The target is a ParB/Sulfiredoxin domain-containing protein.

Target sequence: MGKTYSVDALLDLTRNTPVVDFDLKRVTWMIDDDYDVKRMRAADISVPIIVTQLPTGEWVTLDGYHRVIKAAWQEKRKTIPAKIVTPQMLKTL

Starting nanobody, numbered sequentially along the chain: EVQLVESGGGLVQPGGSLRLSCAASGRTLSDYLMGWFRQAPGKGRELVASISSRGGFTYYPDSVEGRFTISRDNAKRMVYLQMNSLRAEDTAVYYCAARERGGSNLGYQYWGQGTQVTVSS

A model of the two together, with the target as the first chain:
């Protein structure tokens, strides 16, 4: 149920997935109080995040948590480049 | 694991206010990010408020921003949703939900059974 995915596996899975401009507000609900500030500051927000939509409708960040924080909090962006994966794609992992 | 029980729903006039409560039992509430969802008849469930484990970050969709306020009291094991300027479209069953901090990028794993809010003249 609470599954984690290897970043290398996600990058391979999404090699040919198109990049879209994704509404950051959809994923900022995930931000918690304790995050690594140095990792956030070092994040490259031009690198697409990887997201999926749960059956309950909320969007989750599978890769790029610190990129989301930087883009929304520090850079005040409304969108971020993203690759959208489906639950069916995730089952191949 | 955490169990969640909502209360405070009811019938209210448009423009009115209502405060929902969510009582948590089991593991300490500070282990969880918390949210309120609603589901109107014939519609999908939607997130209407969320709050980080210590309350430093909150989230609201545009449909409720400025009208709804989520808060938490970890010592009392309570989460609240203050709903002001209520409209007919706010009529729904409201659910309290929890997700474990830190470990998973998945959504909310624990849910209450819901409390009905009806906004009607």
């Amino acid at each position: 149920m609470g599954k984690t995915y290897s970043v290398d596996a996600l990058l391979d899975l999404t090699r040919n997935t198109p990049v879209v401009d994704f509404d950051l507000k959809r994923v900022t609900w995930m931000i918690d109080d304790d995050y690594d500030v140095k990792r956030m500051r070092a994040a490259d927000i031009s690198v697409p995040i990887i997201v999926t939509q749960l059956p309950t409708g909320e969007w989750v960040t599978l890769d790029g948590y610190h990129r989301v924080i930087k883009a929304a909090w520090q850079e005040k962006r409304k969108t971020i480049p993203a690759k959208i994966v489906t639950p069916q794609m995730l089952k191949t992992l | 694991e955490v169990q969640l029980v909502e209360s405070g729903g009811g019938l209210v006039q448009p423009g009115g206010s209502l405060r929902l409560s969510c009582a948590a039992s089991g593991r300490t509430l500070s282990d969880y990010l918390m949210g309120w969802f609603r589901q109107a008849p014939g519609k999908g469930r939607e997130l209407v408020a969320s709050i980080s484990s210590r309350g430093g970050f909150t989230y609201y969709p545009d449909s409720v921003e400025g009208r709804f306020t989520i808060s938490r009291d970890n010592a009392k094991r309570m989460v609240y949703l203050q709903m002001n300027s209520l409209r007919a479209e706010d009529t729904a069953v409201y659910y309290c939900a929890a997700r474990e901090r830190g470990g998973s990028n998945l959504g909310y794993q624990y849910w209450g059974q819901g409390t009905q809010v009806t906004v009607s003249s």

All structures and effects on binding described here come from a prediction model, not from experiments.

The first variant puts Ser104Gln into CDR3 of the starting nanobody, the initial reference, and is predicted to be harmless. Serine only grazes the target's Gly2 and Lys3, while the longer glutamine rests against its Thr4. The new contact brings no evident advantage, so the reference stays.

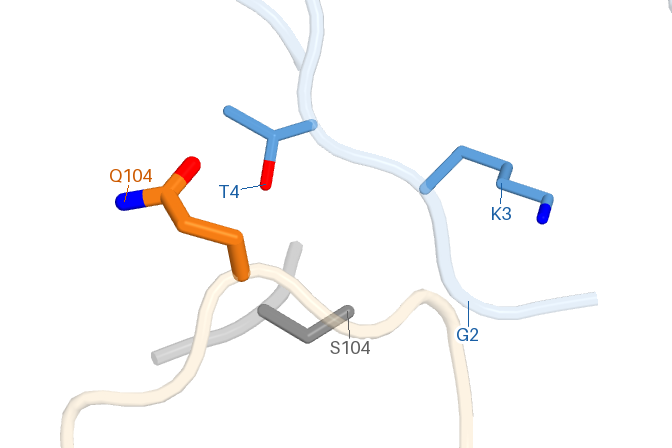
Ser104Gln beside target Gly2, Lys3 and Thr4, with the old side chain in gray, the new one in orange and target residues in blue. Here and below, any dashes link polar atoms that lie close in one sampled model; the description keeps to bonds found in a majority of the models.

Gly107Asp/Tyr108Trp, also in CDR3, leaves predicted binding about the same. Gly107 skims the target's Trp29, Leu54, Glu58 and Val60, whereas aspartate meets its Met1 and hydrogen-bonds to the Gly2 backbone. Either aromatic ring at binder position 108 lies against target Trp29. Neither substitution is kept.

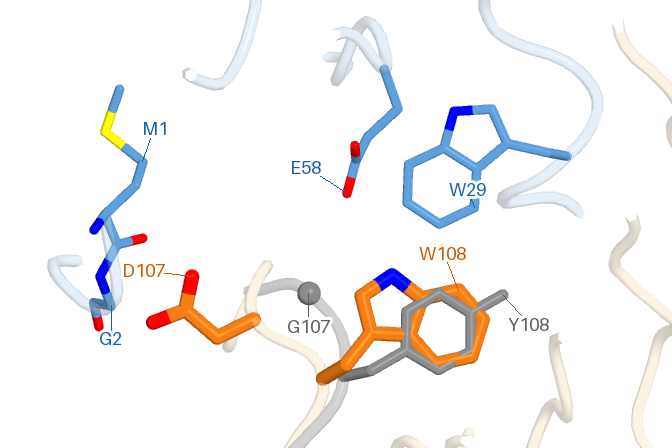
Gly107Asp/Tyr108Trp with target Met1, Gly2, Trp29 and Glu58, the old binder overlaid on the new pose.

With Arg101Lys/Ser104Pro in CDR3, the model again sees no real change in binding. Arg101 forms salt bridges with the target's Asp32 and Asp34, and lysine keeps only the one to Asp34. Proline just brushes target Thr4. Small gains and losses elsewhere may cancel out, and the reference is unchanged.

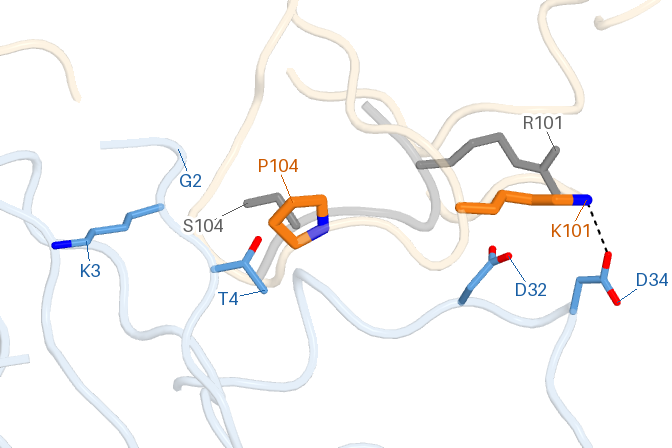
Arg101Lys/Ser104Pro near target Gly2, Lys3, Thr4, Asp32 and Asp34.

Leu33Tyr, in CDR1, is predicted to be neutral. Leucine sits against the target's Met30 and Asp32. Tyrosine also reaches Trp29 and hydrogen-bonds to Asp32 and the Met30 backbone. However, the binder's Ser52 and Ser53 give up contacts with Asp32, so the larger ring seems to trade one interaction for another. Leucine stays.

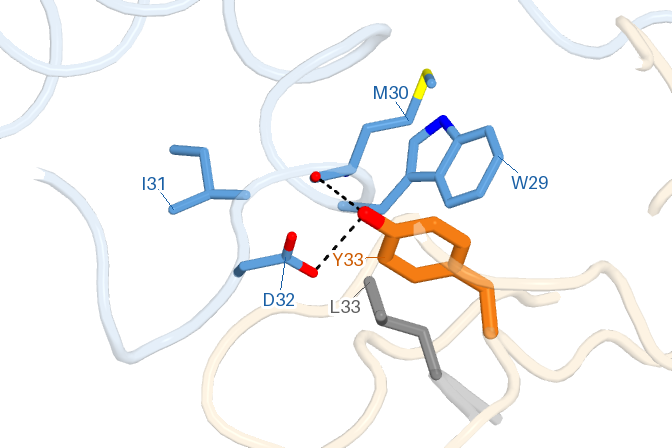
Leu33Tyr against target Trp29, Met30, Ile31 and Asp32.

The CDR2 substitution Arg54Lys is harmless in the prediction. Like arginine, lysine lies along the target's Asp33, hydrogen-bonds to it through the backbone and forms a salt bridge with Asp34. Either long, positive side chain appears to suit this acidic loop, and arginine is retained.

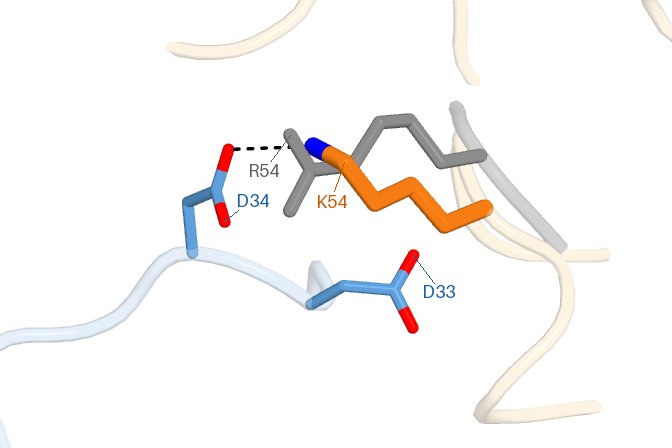
Arg54Lys next to target Asp33 and Asp34.

Phe57Thr/Asn105Leu makes little difference to predicted binding. In CDR2, Phe57 covers the target's Ile31, Asp32, Asp33, Tyr35 and Trp73, of which threonine reaches only Trp73. In CDR3, Asn105 has no consistent partner, and leucine merely grazes target Gly2. The contacts do not explain why losing the ring costs so little. The pair is set aside.

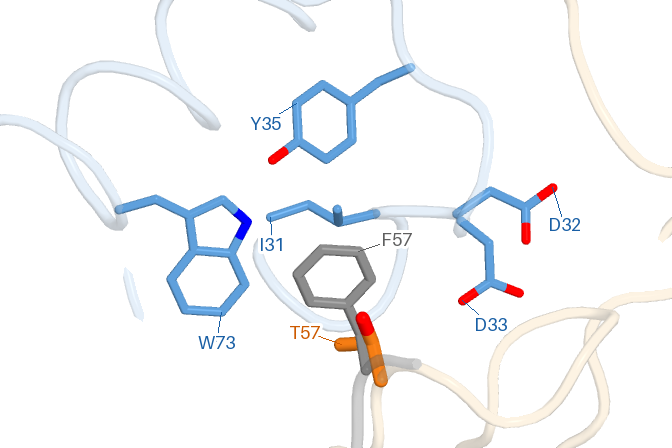
Phe57Thr with target Ile31, Asp32, Asp33, Tyr35 and Trp73.

Arg54Asn/Gly107Arg is less likely to bind, by the model, and is dropped. The variant cannot be placed reliably on the target, so its contacts are unknown. Asparagine lacks the charge to pair with target Asp34, and arginine adds bulk where glycine lay near target Trp29, Leu54 and Val60. Either could be responsible.

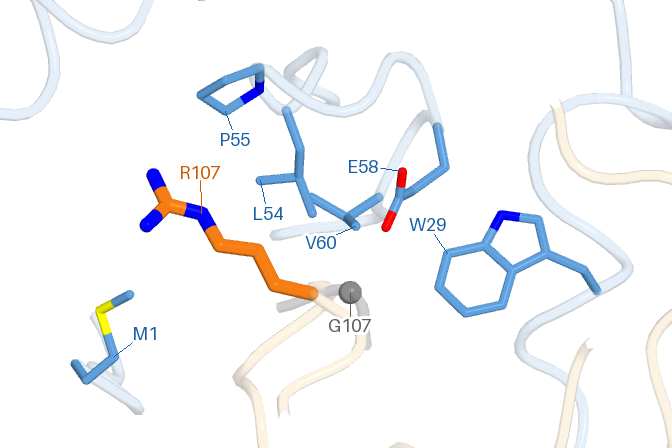
Gly107Arg near target Met1, Trp29, Leu54, Pro55, Glu58 and Val60, the variant overlaid on the earlier design's pose.

Tyr59Trp/Leu106Val is predicted to boost binding greatly and becomes the reference. In CDR2, Tyr59 leans on the target's Lys25 and Trp29. Tryptophan keeps these contacts, extends to Thr28 and hydrogen-bonds to the Lys25 backbone, as its ring NH allows. The binder's Ser50 also gains a hydrogen bond to the target's Trp29 backbone. In CDR3, valine touches the surface around target Leu54 and Val60 as lightly as leucine does. The contacts point toward Trp59, but the two substitutions are not tested separately.

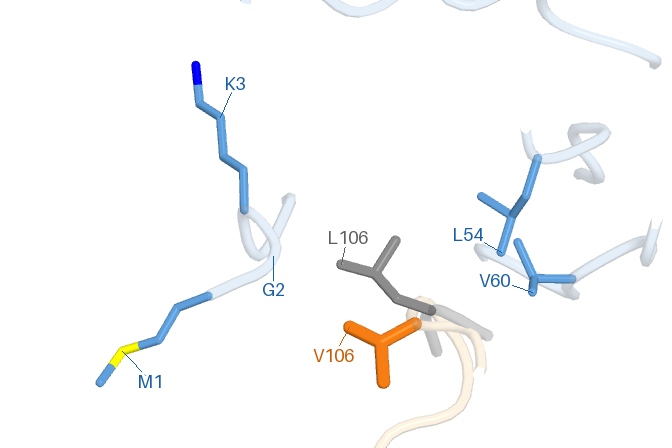
Leu106Val near target Met1, Gly2, Lys3, Leu54 and Val60.

Adding Ser104Asp is predicted to be helpful, and it is carried forward. In the current reference, serine hovers near the target's Met30 and Val60 to Leu62. Aspartate settles against Thr61, Leu62, Asp63 and Tyr65, hydrogen-bonding to Thr61 and to the backbone of Gly64 and Tyr65. The binder's Asn105 also forms a backbone-to-backbone hydrogen bond with Thr61. A short hydrogen-bond acceptor seems to anchor CDR3 here, enough to outweigh the like charge of target Asp63 nearby.

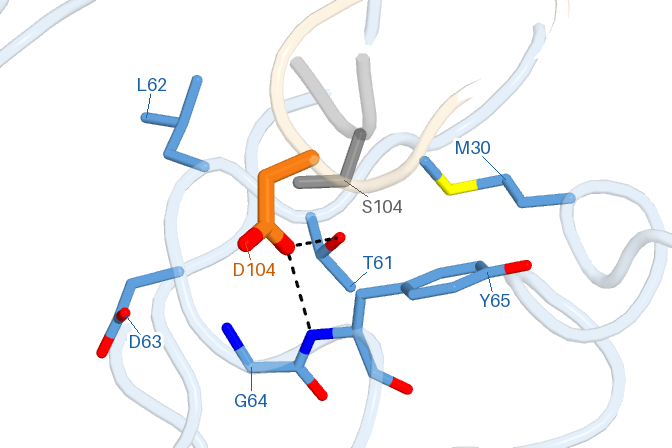
Ser104Asp among target Met30, Thr61, Leu62, Asp63, Gly64 and Tyr65.

Leu33Gln/Trp59Tyr sharply diminishes predicted binding. Glutamine stays against target Asp32 and replaces leucine's packing on Met30 with a hydrogen bond to that residue's backbone. Tyrosine retains only target Trp29, and the binder's framework residues Tyr60 and Asp62 lose their hydrogen bond and salt bridge to target Lys25. This fits a role for Trp59 in securing that edge of the interface, though Gln33 may share the blame. The reference stands.

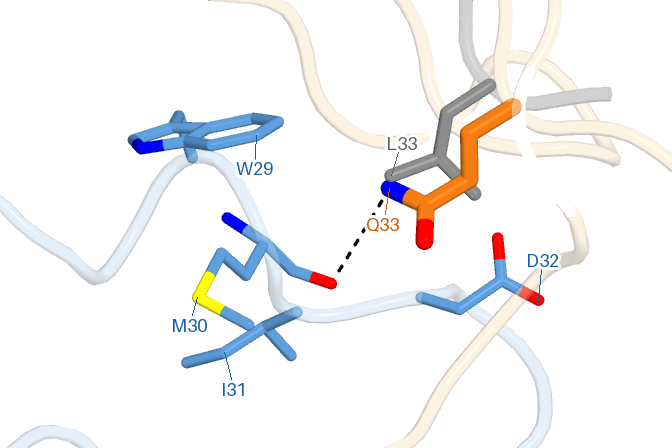
Leu33Gln beside target Trp29, Met30, Ile31 and Asp32.

For Leu33Trp/Gly107Ser, the prediction is weaker binding. Tryptophan hydrogen-bonds to target Asp32 but leaves Met30, while the binder's Ser52 and Ser53 lose their hold on Asp32. As with Tyr33, a large ring seems to compete with CDR2, although tyrosine kept Met30 and was tolerated. Ser107 makes only glancing contact with target Met1 and Leu54, and its share of the effect is unknown. Both are discarded.

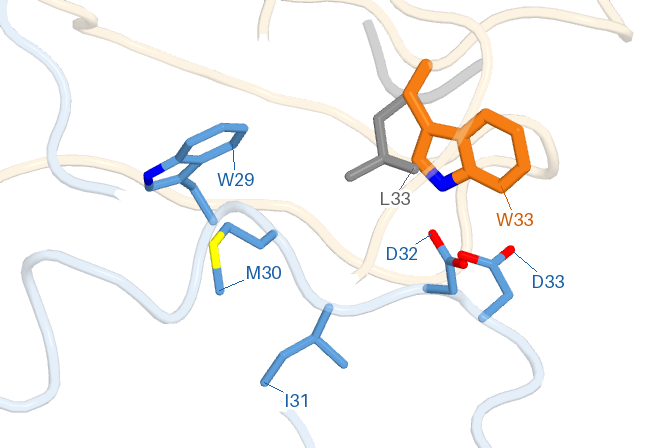
Leu33Trp with target Trp29, Met30, Ile31, Asp32 and Asp33.

The CDR3 variant Gly102Arg/Asn105Leu is much less likely to bind, by the model, and is not kept. Gly102 lies close to the target's Met30 and Tyr65, whereas arginine only skims Asp34. Leu105 loses asparagine's backbone bond to target Thr61 and its contact with Leu62, and the binder's Asp104 also lets go of Thr61. Leu105 was tolerated before this anchor formed, so either it now has more to disturb or the loop needs glycine at 102.

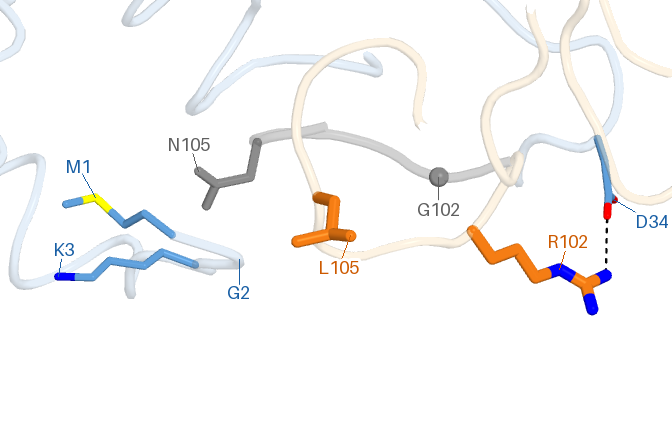
Gly102Arg/Asn105Leu near target Met1, Gly2, Lys3 and Asp34, the old binder overlaid on the new pose.

Gly102Lys/Val106Ile is predicted to be very harmful. Lysine finds no lasting partner. Isoleucine presses against the target's Met1, Leu54 and Val60, more firmly than valine touches the surface, yet the binder's Asp104 again separates from target Thr61. Both variants that replace Gly102 lose this contact, which suggests, without isolating it, that glycine lets the loop take the required shape. The reference is unchanged.

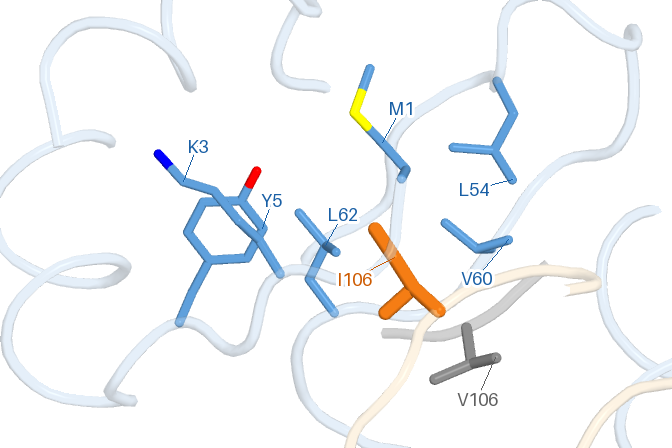
Val106Ile among target Met1, Lys3, Tyr5, Leu54, Val60 and Leu62.

With Gly56Asn/Asp104Tyr, predicted binding falls steeply. In CDR2, asparagine preserves glycine's backbone hydrogen bond to target Asp33 and adds side-chain contacts with it. Tyr104, however, touches only target Tyr65, and aspartate's hydrogen bonds vanish, along with the backbone bonds from binder Asn105 to target Thr61 and binder Tyr108 to target Glu58. The ring is probably too large for this polar site, making it the likelier cause. Neither substitution is adopted.

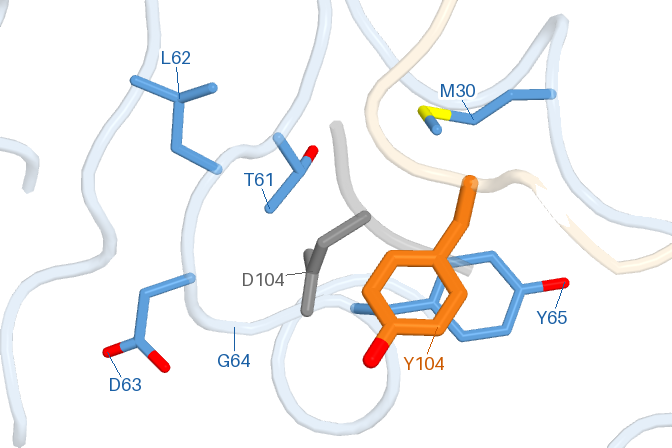
Asp104Tyr with target Met30, Thr61, Leu62, Asp63, Gly64 and Tyr65.

Arg54Leu, on its own, is predicted to diminish binding greatly. Leucine maintains the packing and backbone hydrogen bond with target Asp33 but cannot form the salt bridge to Asp34. Since lysine was tolerated here and the asparagine variant fared worse, positive charge appears to be what matters. The binder's Asp104 also loses target Thr61, a distant effect that the local contacts do not explain. Arginine stays.

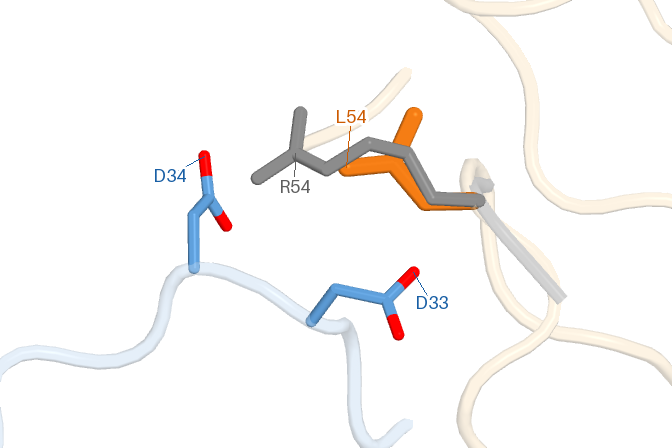
Arg54Leu beside target Asp33 and Asp34.

The model rates Ser52Asp/Gly103Lys as far less likely to bind. In CDR2, Ser52 sits against target Asp32 and hydrogen-bonds to Asp33. Aspartate loses that bond and brings a negative charge next to Asp32. Binder residues 53, 54 and 56 all lose their backbone bonds to Asp33, despite a new salt bridge from Arg54. Repulsion is a plausible cause, but Lys103 also gives up glycine's light contact with target Met30 and Tyr65. The pair is discarded.

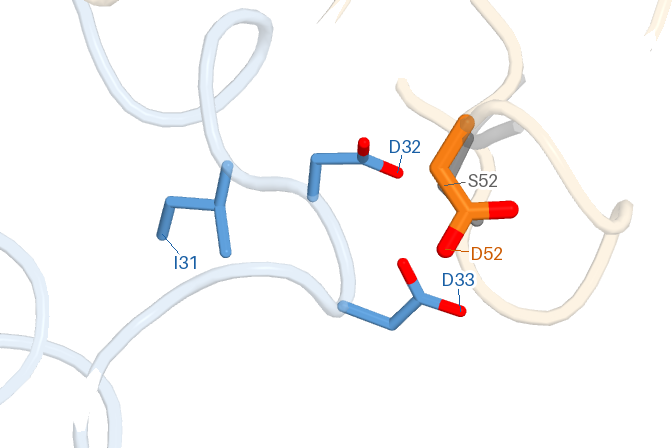
Ser52Asp facing target Ile31, Asp32 and Asp33.

Asp104Asn/Tyr108Met is predicted to boost binding and takes over as the reference. Asparagine preserves aspartate's packing and its hydrogen bonds to target Thr61, Gly64 and Tyr65, without the like charge beside Asp63. Methionine, like tyrosine, lies against target Trp29 and keeps the backbone bond to Glu58. Relief of repulsion is an appealing explanation, though a contribution from Met108 cannot be excluded.

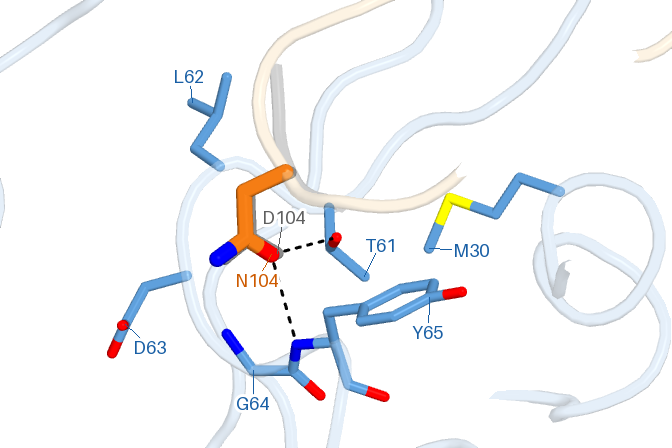
Asp104Asn among target Met30, Thr61, Leu62, Asp63, Gly64 and Tyr65.

Leu33Trp/Ser52Pro is predicted to be severely harmful and is not kept. No dependable binding arrangement emerges, so only the old contacts offer clues: Leu33 rests on the target's Trp29 and Met30, and Ser52 engages Asp32 and Asp33. Proline has no hydroxyl to offer Asp33 and may distort CDR2, while tryptophan may crowd the same region.

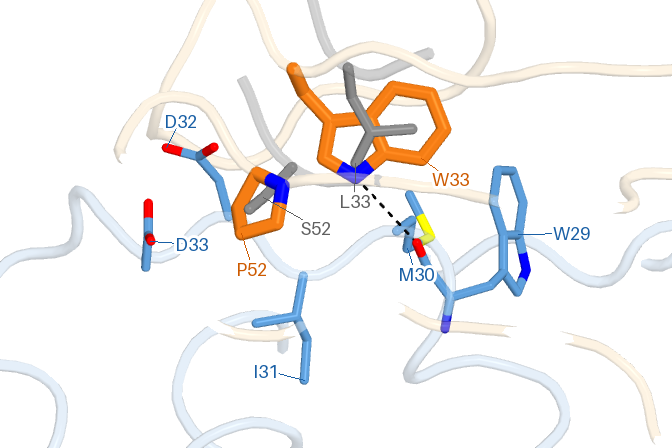
Leu33Trp/Ser52Pro near target Trp29, Met30, Ile31, Asp32 and Asp33.

The best design overall carries Tyr59Trp/Ser104Asn/Leu106Val/Tyr108Met. It is predicted to bind far better than the starting nanobody, and its interface is modelled with confidence.

Final sequence: EVQLVESGGGLVQPGGSLRLSCAASGRTLSDYLMGWFRQAPGKGRELVASISSRGGFTWYPDSVEGRFTISRDNAKRMVYLQMNSLRAEDTAVYYCAARERGGNNVGMQYWGQGTQVTVSS

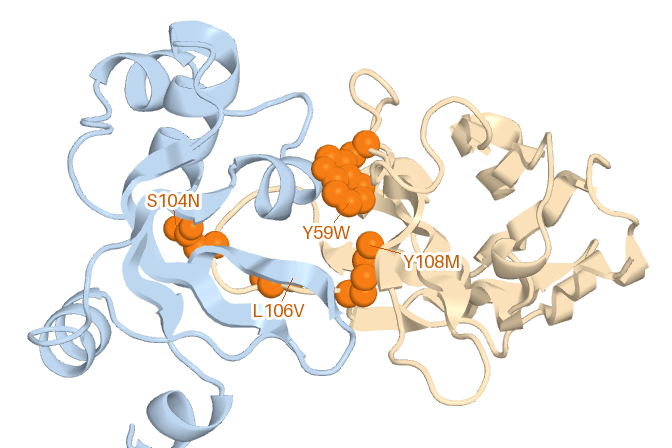
The whole final complex, with the target in pale blue, the binder in pale orange and side chains that differ from the start as orange spheres.

Against the target's acidic loop, Asp32 to Asp34, the predictions favor small hydrogen-bonding residues and positive charge. The binder's Ser52, Ser53 and Gly56 hold this loop, while positions 54 and 101 pair with Asp34 as either arginine or lysine. Leucine at 54 is predicted to be very costly, and variants with aspartate or proline at 52 also fare badly.

Around target Trp29, the predictions favor hydrophobic side chains: leucine at binder positions 33 and 47, methionine or an aromatic ring at 108, and tryptophan at 59. Trp59 also reaches target Thr28 and Lys25, the latter paired with the binder's framework residues Asp62 and Glu65. Extra bulk at 33 brings no predicted gain, and both variants with tryptophan there do worse.

At the target's Thr61 to Tyr65, the model prefers a short polar side chain at binder position 104, with aspartate helpful and uncharged asparagine present in the best design. That design also keeps Asn105, Val106 and the glycines at 102, 103 and 107. Variants with tyrosine at 104 or long basic residues at those glycines all lose predicted binding, though each carries a second substitution. Overall, the predictions favor preserving the CDR2 and CDR3 hydrogen-bond networks over adding contacts that disturb them.